# Editing a minibinder against a nucleotidyltransferase domain protein

The target is the nucleotidyltransferase domain protein (PXO1-24) from Eubacteriales.

Target sequence: MDLQIRSELDMISKTIADTVSVNTIYLFGSYAYGQPHRDSDFDLYVIIPDDSMRPLEAMQTIGHALYHVKKRPADILVGTQSNFEQRKTLPTIERTIFRNGVILYGDQQPVQAMA

Starting binder: NLLNFNGMIPKELFEESEEYFKFIVKQLRREGIPQSRLEERASEAFFKFLQKYMDEEGAKKALDEFMPKFKKYLN

Backbone model:
């Protein structure tokens, strides 16, 4: 991963974790397992604790906080821990993220293992 | 609750989708995305959002249903 990209992602991840309660942040999409190009957005999935916030409210709060930090567009999805656990075993975006995504923040769960 | 999805958009999903779409359009404008690219970029983000509630095929169908209703927010 390019050092500039890693620096941007580190700054974004820290800002998110300072803004809302966060269990895990995944990078997904082209920068995680695709072929990014100059106009590619960062795609982030933020896992929050159950009963902390509504996911849509967290998306909006994070988006506002990131406006002054990020140097390129970032798409933020948010899900609760229990919802992610249920969906990661089904043919969903969460399963793709669980199997192929890159952990930017959170616990030492092995994400890079072949699923 | 998506249990009642039958080709018509559940009321709760419609309301959350409308709130998200308005938000993402505002954010894209703040980031300097030009008007000529706004629909494309908003649709891309919205498609990913929809996949939190349904599979990819369902999200494509829902996107086609939502976009005519949400184009007013692009102006």
């Amino acid at each position: 991963m390019d050092l500039q990209i890693r620096s941007e992602l580190d700054m974004i991840s820290k800002t998110i974790a300072d803004t809302v309660s966060v269990n895990t942040i995944y990078l997904f999409g082209s920068y995680a397992y695709g072929q990014p190009h100059r106009d590619s957005d960062f795609d982030l999935y933020v896992i929050i604790p159950d009963d902390s916030m509504r996911p849509l409210e967290a998306m909006q709060t994070i988006g506002h906080a990131l406006y002054h930090v990020k140097k390129r567009p970032a798409d933020i999805l948010v899900g609760t821990q229990s919802n992610f656990e249920q969906r990661k075993t089904l043919p969903t975006i969460e399963r793709t993220i669980f199997r192929n995504g890159v952990i930017l923040y959170g616990d030492q769960q092995p994400v890079q293992a072949m699923a | 609750n998506l249990l009642n999805f039958n080709g018509m958009i559940p009321k709760e999903l419609f309301e959350e989708s409308e709130e998200y779409f308005k938000f993402i359009v505002k954010q894209l404008r703040r980031e300097g995305i030009p008007q000529s690219r706004l629909e494309e970029r908003a649709s891309e983000a919205f498609f990913k959002f929809l996949q939190k509630y349904m599979d990819e095929e369902g999200a494509k169908k829902a996107l086609d249903e939502f976009m005519p209703k949400f184009k007013k927010y692009l102006n």

All structures and binding outcomes here are computed predictions, not measurements.

## Tryptophan in place of Glu19, leucine in place of Glu31

Is this variant predicted to bind better than the current lead, the starting binder? No, far worse. Both glutamates sit on the binder's first helix, where Glu19 forms a salt bridge with target Arg54 and Glu31 with target Lys70. Losing these charge pairs may be the cause, but the variant cannot be placed reliably, and neither edit is tested alone.

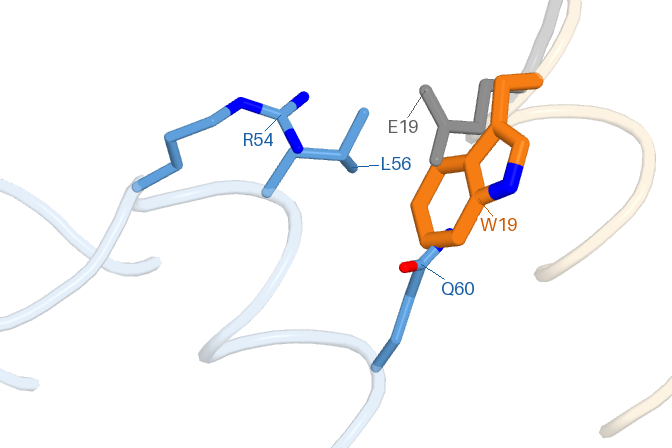
Tryptophan (orange) in place of Glu19 (gray), overlaid on the earlier pose, with target Arg54, Leu56 and Gln60 in blue. In every panel, a dashed line is a polar contact in that particular model; a bond that most other predictions lack is treated as absent in the text.

## Tyrosine in place of Phe23

Does tyrosine improve predicted binding, or is it a liability? It is a severe liability. Phe23, on the first helix, lies against target Gln60 and Gly63. The added hydroxyl may suit that close fit poorly, though the variant's placement is too uncertain to tell.

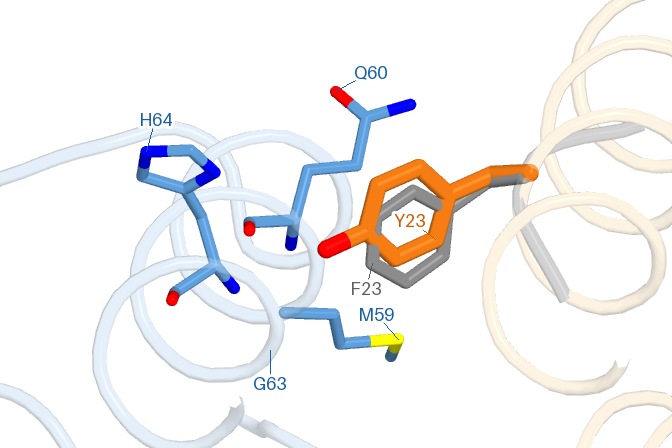
Tyrosine in place of Phe23, overlaid on the earlier pose, with target Gln60 and Gly63.

## Phenylalanine in place of Tyr53

In predicted binding, is this variant an improvement or a regression? A large regression. Binder Tyr53 sits in a loop and only grazes target Arg87, so its contacts do not explain why removing a hydroxyl leaves no dependable complex.

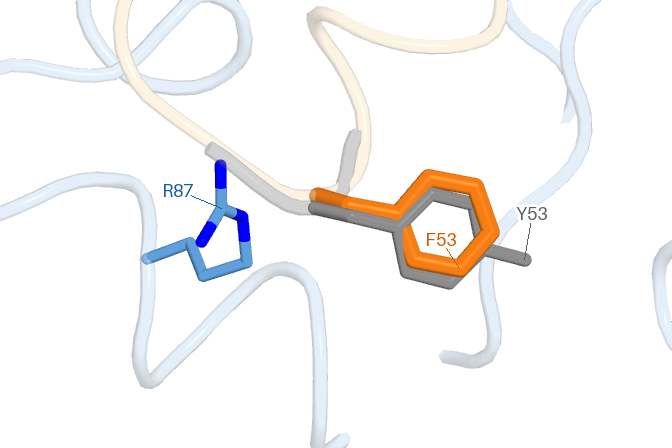
Phenylalanine in place of Tyr53, overlaid on the earlier pose, with target Arg87.

## Asparagine in place of Gln27

What does this edit do to the modelled interaction? It loosens it greatly. From the first helix, Gln27 hydrogen-bonds to the backbone of target Gly63. Asparagine offers the same amide on a chain one carbon shorter and may fall short, although its position is uncertain.

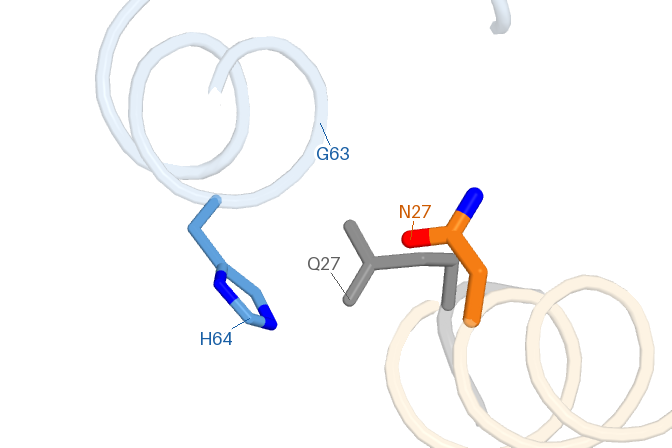
Asparagine in place of Gln27, with target Gly63 and His64.

## Methionine in place of Arg41

Would methionine here tend to improve or spoil binding? It is predicted to spoil it badly. Arg41, on the binder's second helix, forms a salt bridge with target Asp41. Uncharged methionine cannot, which may be why no clear binding arrangement emerges.

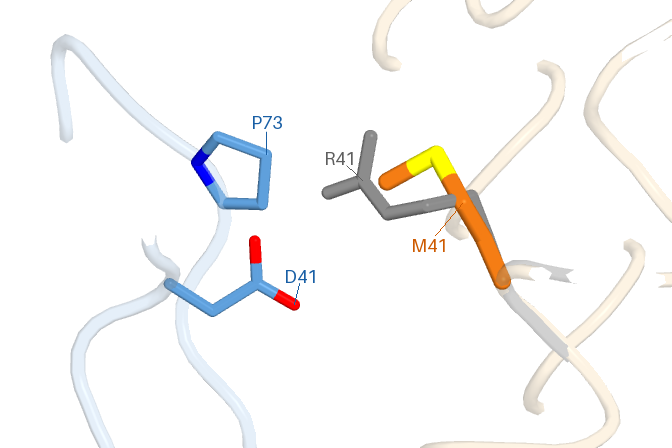
Methionine in place of Arg41, overlaid on the earlier pose, with target Asp41 and Pro73.

## Leucine in place of Phe23, asparagine in place of Arg37

True or false: these edits cost predicted binding? True, a great deal, and the variant has no reliable placement. Leucine removes the flat ring lying against target Gln60 and Gly63, while the binder's loop residue Arg37 only brushes target Asp39. The ring seems the likelier loss, but the edits are not separated.

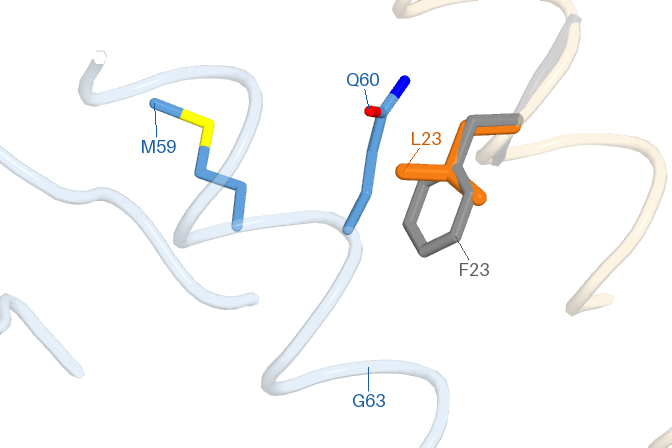
Leucine in place of Phe23, overlaid on the earlier pose, with target Met59, Gln60 and Gly63.

## Asparagine in place of Phe23, histidine in place of Lys52

Is this variant predicted to be the better binder? No, far worse. Lys52, on the second helix, rests against target Met59, Leu77 and Val78 and hydrogen-bonds to the last one's backbone. Replacing both it and the binder's Phe23 ring may disturb both helices' contacts, but no trustworthy structure shows how.

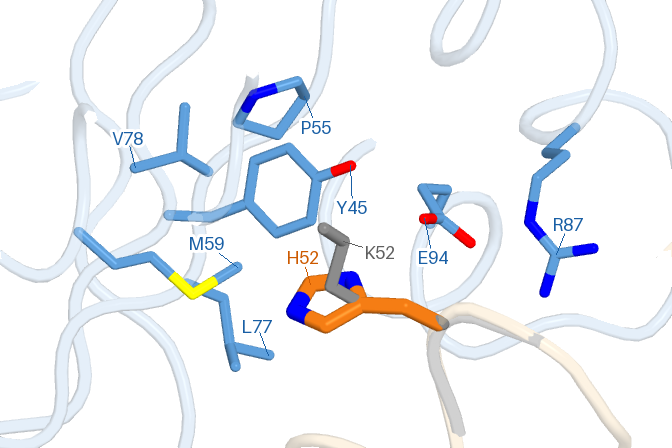
Histidine in place of Lys52, overlaid on the earlier pose, with target Met59, Leu77 and Val78.

## Serine in place of both Glu16 and Phe23

Do these serines improve predicted binding, or are they a liability? A serious liability, leaving the complex ill-defined. On the first helix, Glu16 only skims target Arg54 and Leu56. Suspicion falls more on binder position 23, where a small polar group cannot cover the surface a ring does.

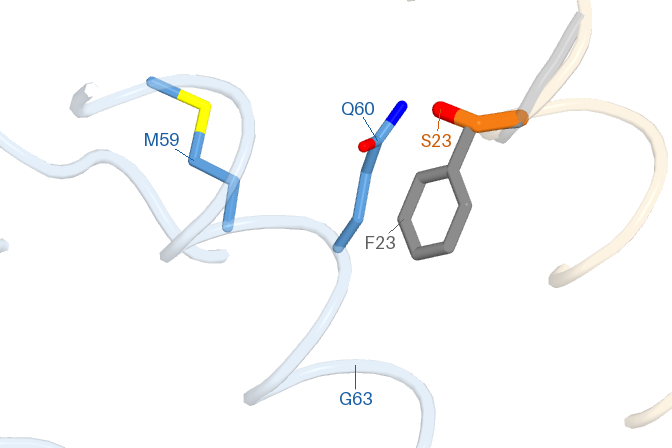
Serine in place of Phe23, overlaid on the earlier pose, with target Met59, Gln60 and Gly63.

## Glutamine in place of Arg30, leucine in place of Lys52

Is this variant a predicted improvement or a regression over the current lead? A large improvement, and both edits are carried forward. On the first helix, Gln30 keeps arginine's packing and backbone hydrogen bond with target Tyr67. Binder Leu52 gives up target Met59 and Val78, nestles against Tyr45 and Leu77, and bonds through its backbone to target Arg87. Binder Asn6 also gains a hydrogen bond to target Asn83.

Leucine plausibly suits this hydrophobic patch because it buries no charge, though the credit belongs to the pair.

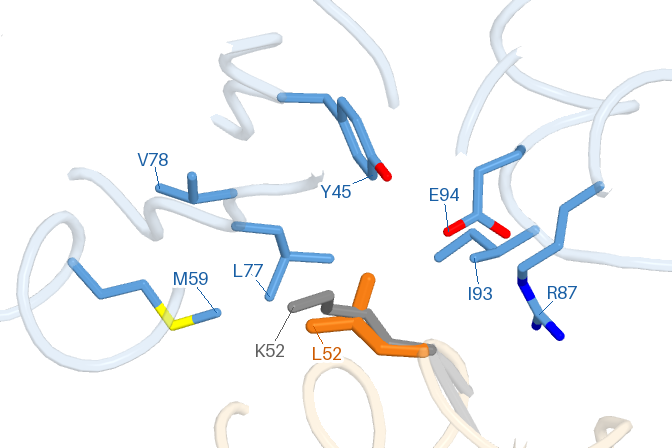
Leucine in place of Lys52, with target Tyr45, Leu77 and Arg87.

## Arginine in place of Ala45

What does arginine here do to the modelled interaction? It tightens it, and this variant becomes the current lead. On the second helix, Ala45 scarcely reaches target Asp75. Arginine lies against that residue, forms a salt bridge with target Asp41 and hydrogen-bonds to the backbone of target Ala74. A long, positive side chain appears well matched to this acidic patch.

Other contacts shift too: binder Tyr20 gains a hydrogen bond to target Asp75, while binder Glu19 and Lys48 lose their bridges to target Arg54 and Asp75, respectively.

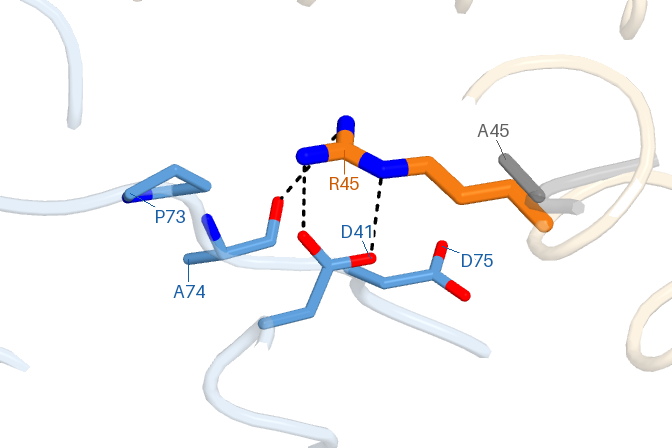
Arginine in place of Ala45, with target Asp41, Ala74 and Asp75.

## Methionine in place of both Arg41 and Lys48

Would these edits tend to improve or spoil binding? They are predicted to spoil it. On the second helix, Met41 loses the salt bridge to target Asp41 and a hydrogen bond to target Asp39. Binder Met48 trades a bridge to target Asp43 for contact with target Phe28 and Ile93. The Arg41 edit was harmful alone in the starting binder, so it may be responsible here.

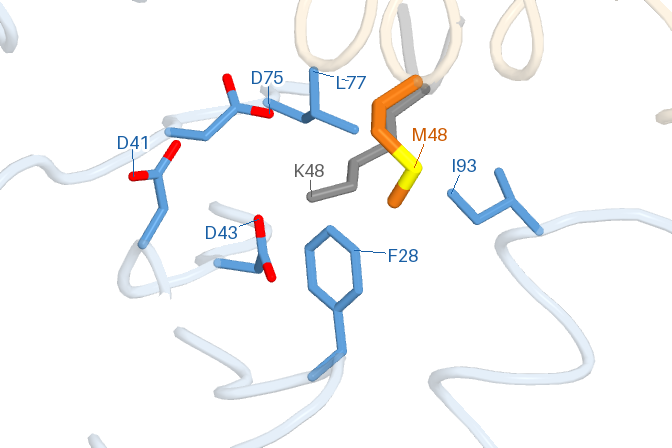
Methionine in place of Lys48, with target Phe28, Asp43 and Ile93.

## Tyrosine in place of Phe49, valine in place of Ala62

True or false: this pair costs predicted binding? False; it stays about the same. On the second helix, tyrosine leans on target Met59 as phenylalanine does, suggesting that either ring serves. Position 62, on the binder's third helix, makes no lasting target contact either way.

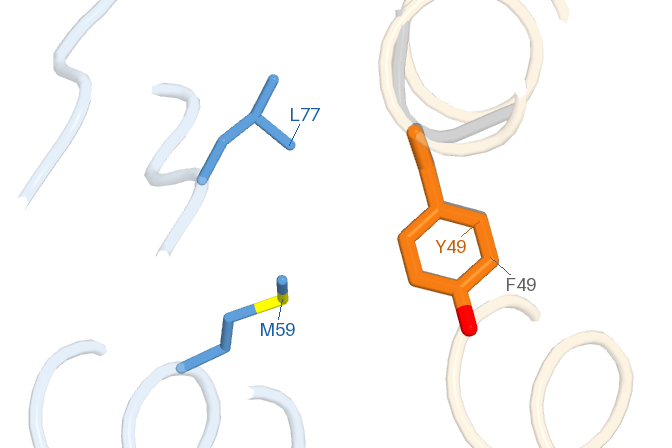
Tyrosine in place of Phe49, with target Met59 and Leu77.

## Glutamate in place of Arg45, histidine in place of Met54

Is this variant predicted to be the better binder? No, far worse. Binder Glu45 loses arginine's salt bridge and puts a negative charge beside target Asp41 and Asp75, making repulsion the likely cause. In the binder's loop, His54 turns a faint contact with target Arg87 into a backbone hydrogen bond, which does not rescue the variant.

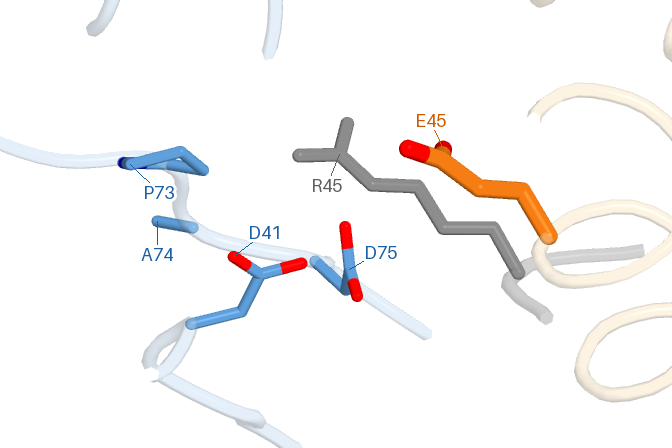
Glutamate in place of Arg45, with target Asp41 and Asp75.

## Lysine in place of Arg37

Does lysine improve predicted binding, or is it a liability? Neither; it is neutral. In the current lead, loop residue Arg37 forms a salt bridge with target Asp39. Lysine keeps the charge but not the contact, suggesting that this bridge contributes little.

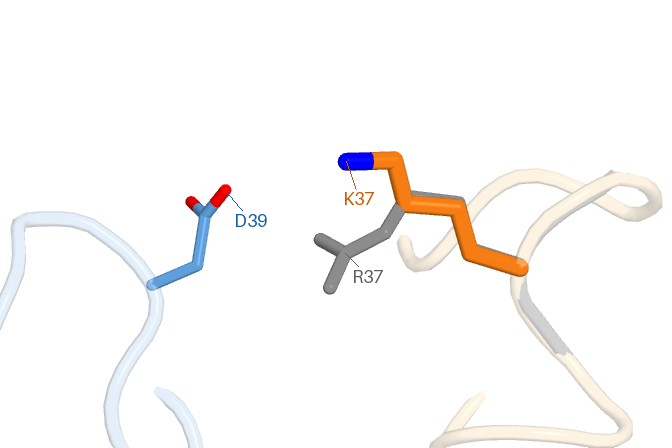
Lysine in place of Arg37, with target Asp39.

## Isoleucine in place of Lys61

In predicted binding, is this an improvement or a regression? Neither; it performs on par. Neither side chain at this third-helix position steadily engages the target, which probably explains why losing the charge matters little.

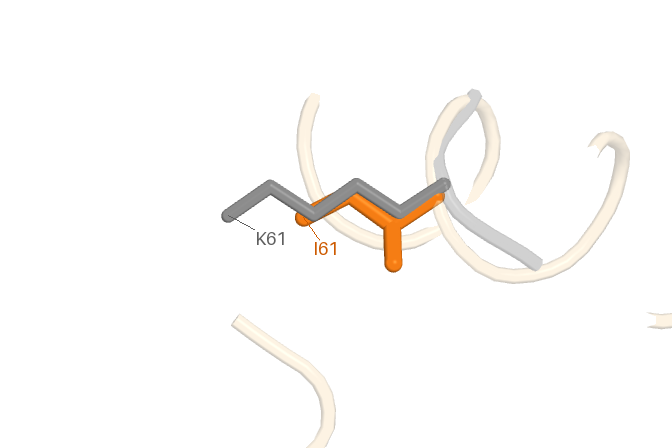
Isoleucine in place of Lys61, with no target residue near enough to draw.

## Serine in place of Asn6, tryptophan in place of Phe23

What do these edits do to the modelled interaction? Nothing notable; it holds. The binder's loop residue 6 loses its hydrogen bond to target Asn83. Binder Trp23 covers target Gln60 and Gly63, whereas the current lead's phenylalanine meets Met59 and Gln60, and binder Glu19 regains its bridge to target Arg54.

Bulk alone thus seems unlikely to explain the earlier tyrosine result, although tryptophan is tested in a different background and alongside another edit.

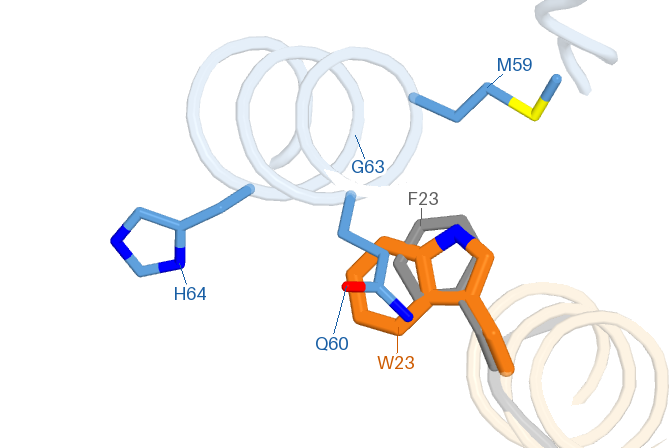
Tryptophan in place of Phe23, with target Met59, Gln60 and Gly63.

## Histidine in place of Lys48

Would histidine tend to improve or spoil predicted binding? It seems to do neither. The salt bridge to target Asp43 goes, but the ring meets target Phe28, Leu77 and Ile93 and hydrogen-bonds to target Asp75. These new contacts may offset the loss.

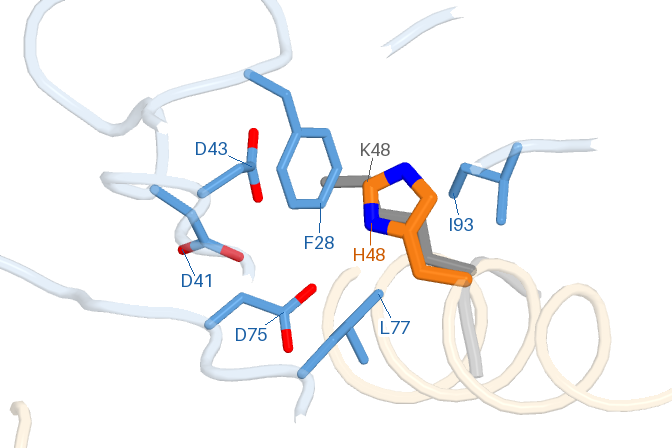
Histidine in place of Lys48, with target Phe28, Asp43, Asp75, Leu77 and Ile93.

## Isoleucine in place of Asp55

True or false: this edit costs predicted binding? False; binding is retained. Either side chain at this binder loop position only brushes target Pro91, probably too lightly for its chemistry to matter.

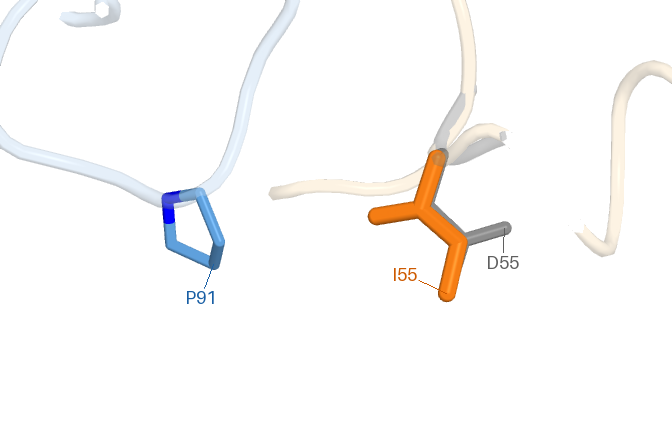
Isoleucine in place of Asp55, with target Pro91.

## Asparagine in place of Arg37

Is this variant predicted to be the better binder? No, it is comparable. Asparagine removes both the charge and the bridge to target Asp39, again suggesting that this loop contact is dispensable.

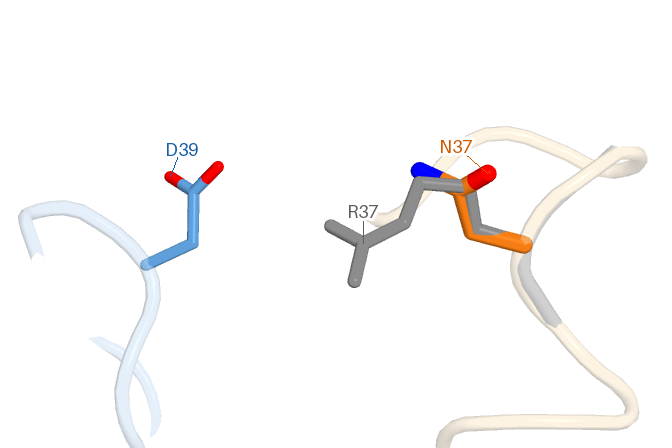
Asparagine in place of Arg37, with target Asp39.

## What the target wants from a binder

The best design overall carries glutamine in place of Arg30, arginine in place of Ala45 and leucine in place of Lys52. It is predicted to bind far better than the start, with a confidently modelled interface.

Final sequence: NLLNFNGMIPKELFEESEEYFKFIVKQLRQEGIPQSRLEERASERFFKFLQLYMDEEGAKKALDEFMPKFKKYLN

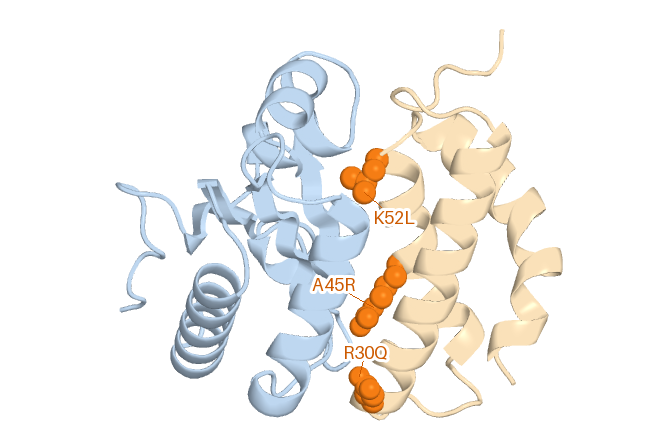
The final complex, with the target pale blue, the binder pale orange and side chains that differ from the start as orange spheres.

On the binder's second helix, the predictions favor arginines at 41 and 45, facing the target's acidic patch around Asp41 and Asp75. They also favor leucine at 52 against target Leu77, though it is tested only together with glutamine at 30. Binder position 48 accepts lysine or histidine, and 49 phenylalanine or tyrosine.

On the first helix, they favor phenylalanine at 23, with tryptophan tolerated in the improved binder, and glutamine's reach at 27. The glutamates at 19 and 31, which meet target Gln60 and Lys70, seem worth keeping, as does the binder's loop residue Tyr53, for reasons its contacts leave unclear. Binder positions 37, 55, 61 and 62 tolerate the edits tried.

The predictions argue against tyrosine or smaller, nonaromatic side chains at binder position 23, a shorter amide at 27, hydrophobic replacements for both Glu19 and Glu31, loss of the positive charge at 41, and a negative charge at 45.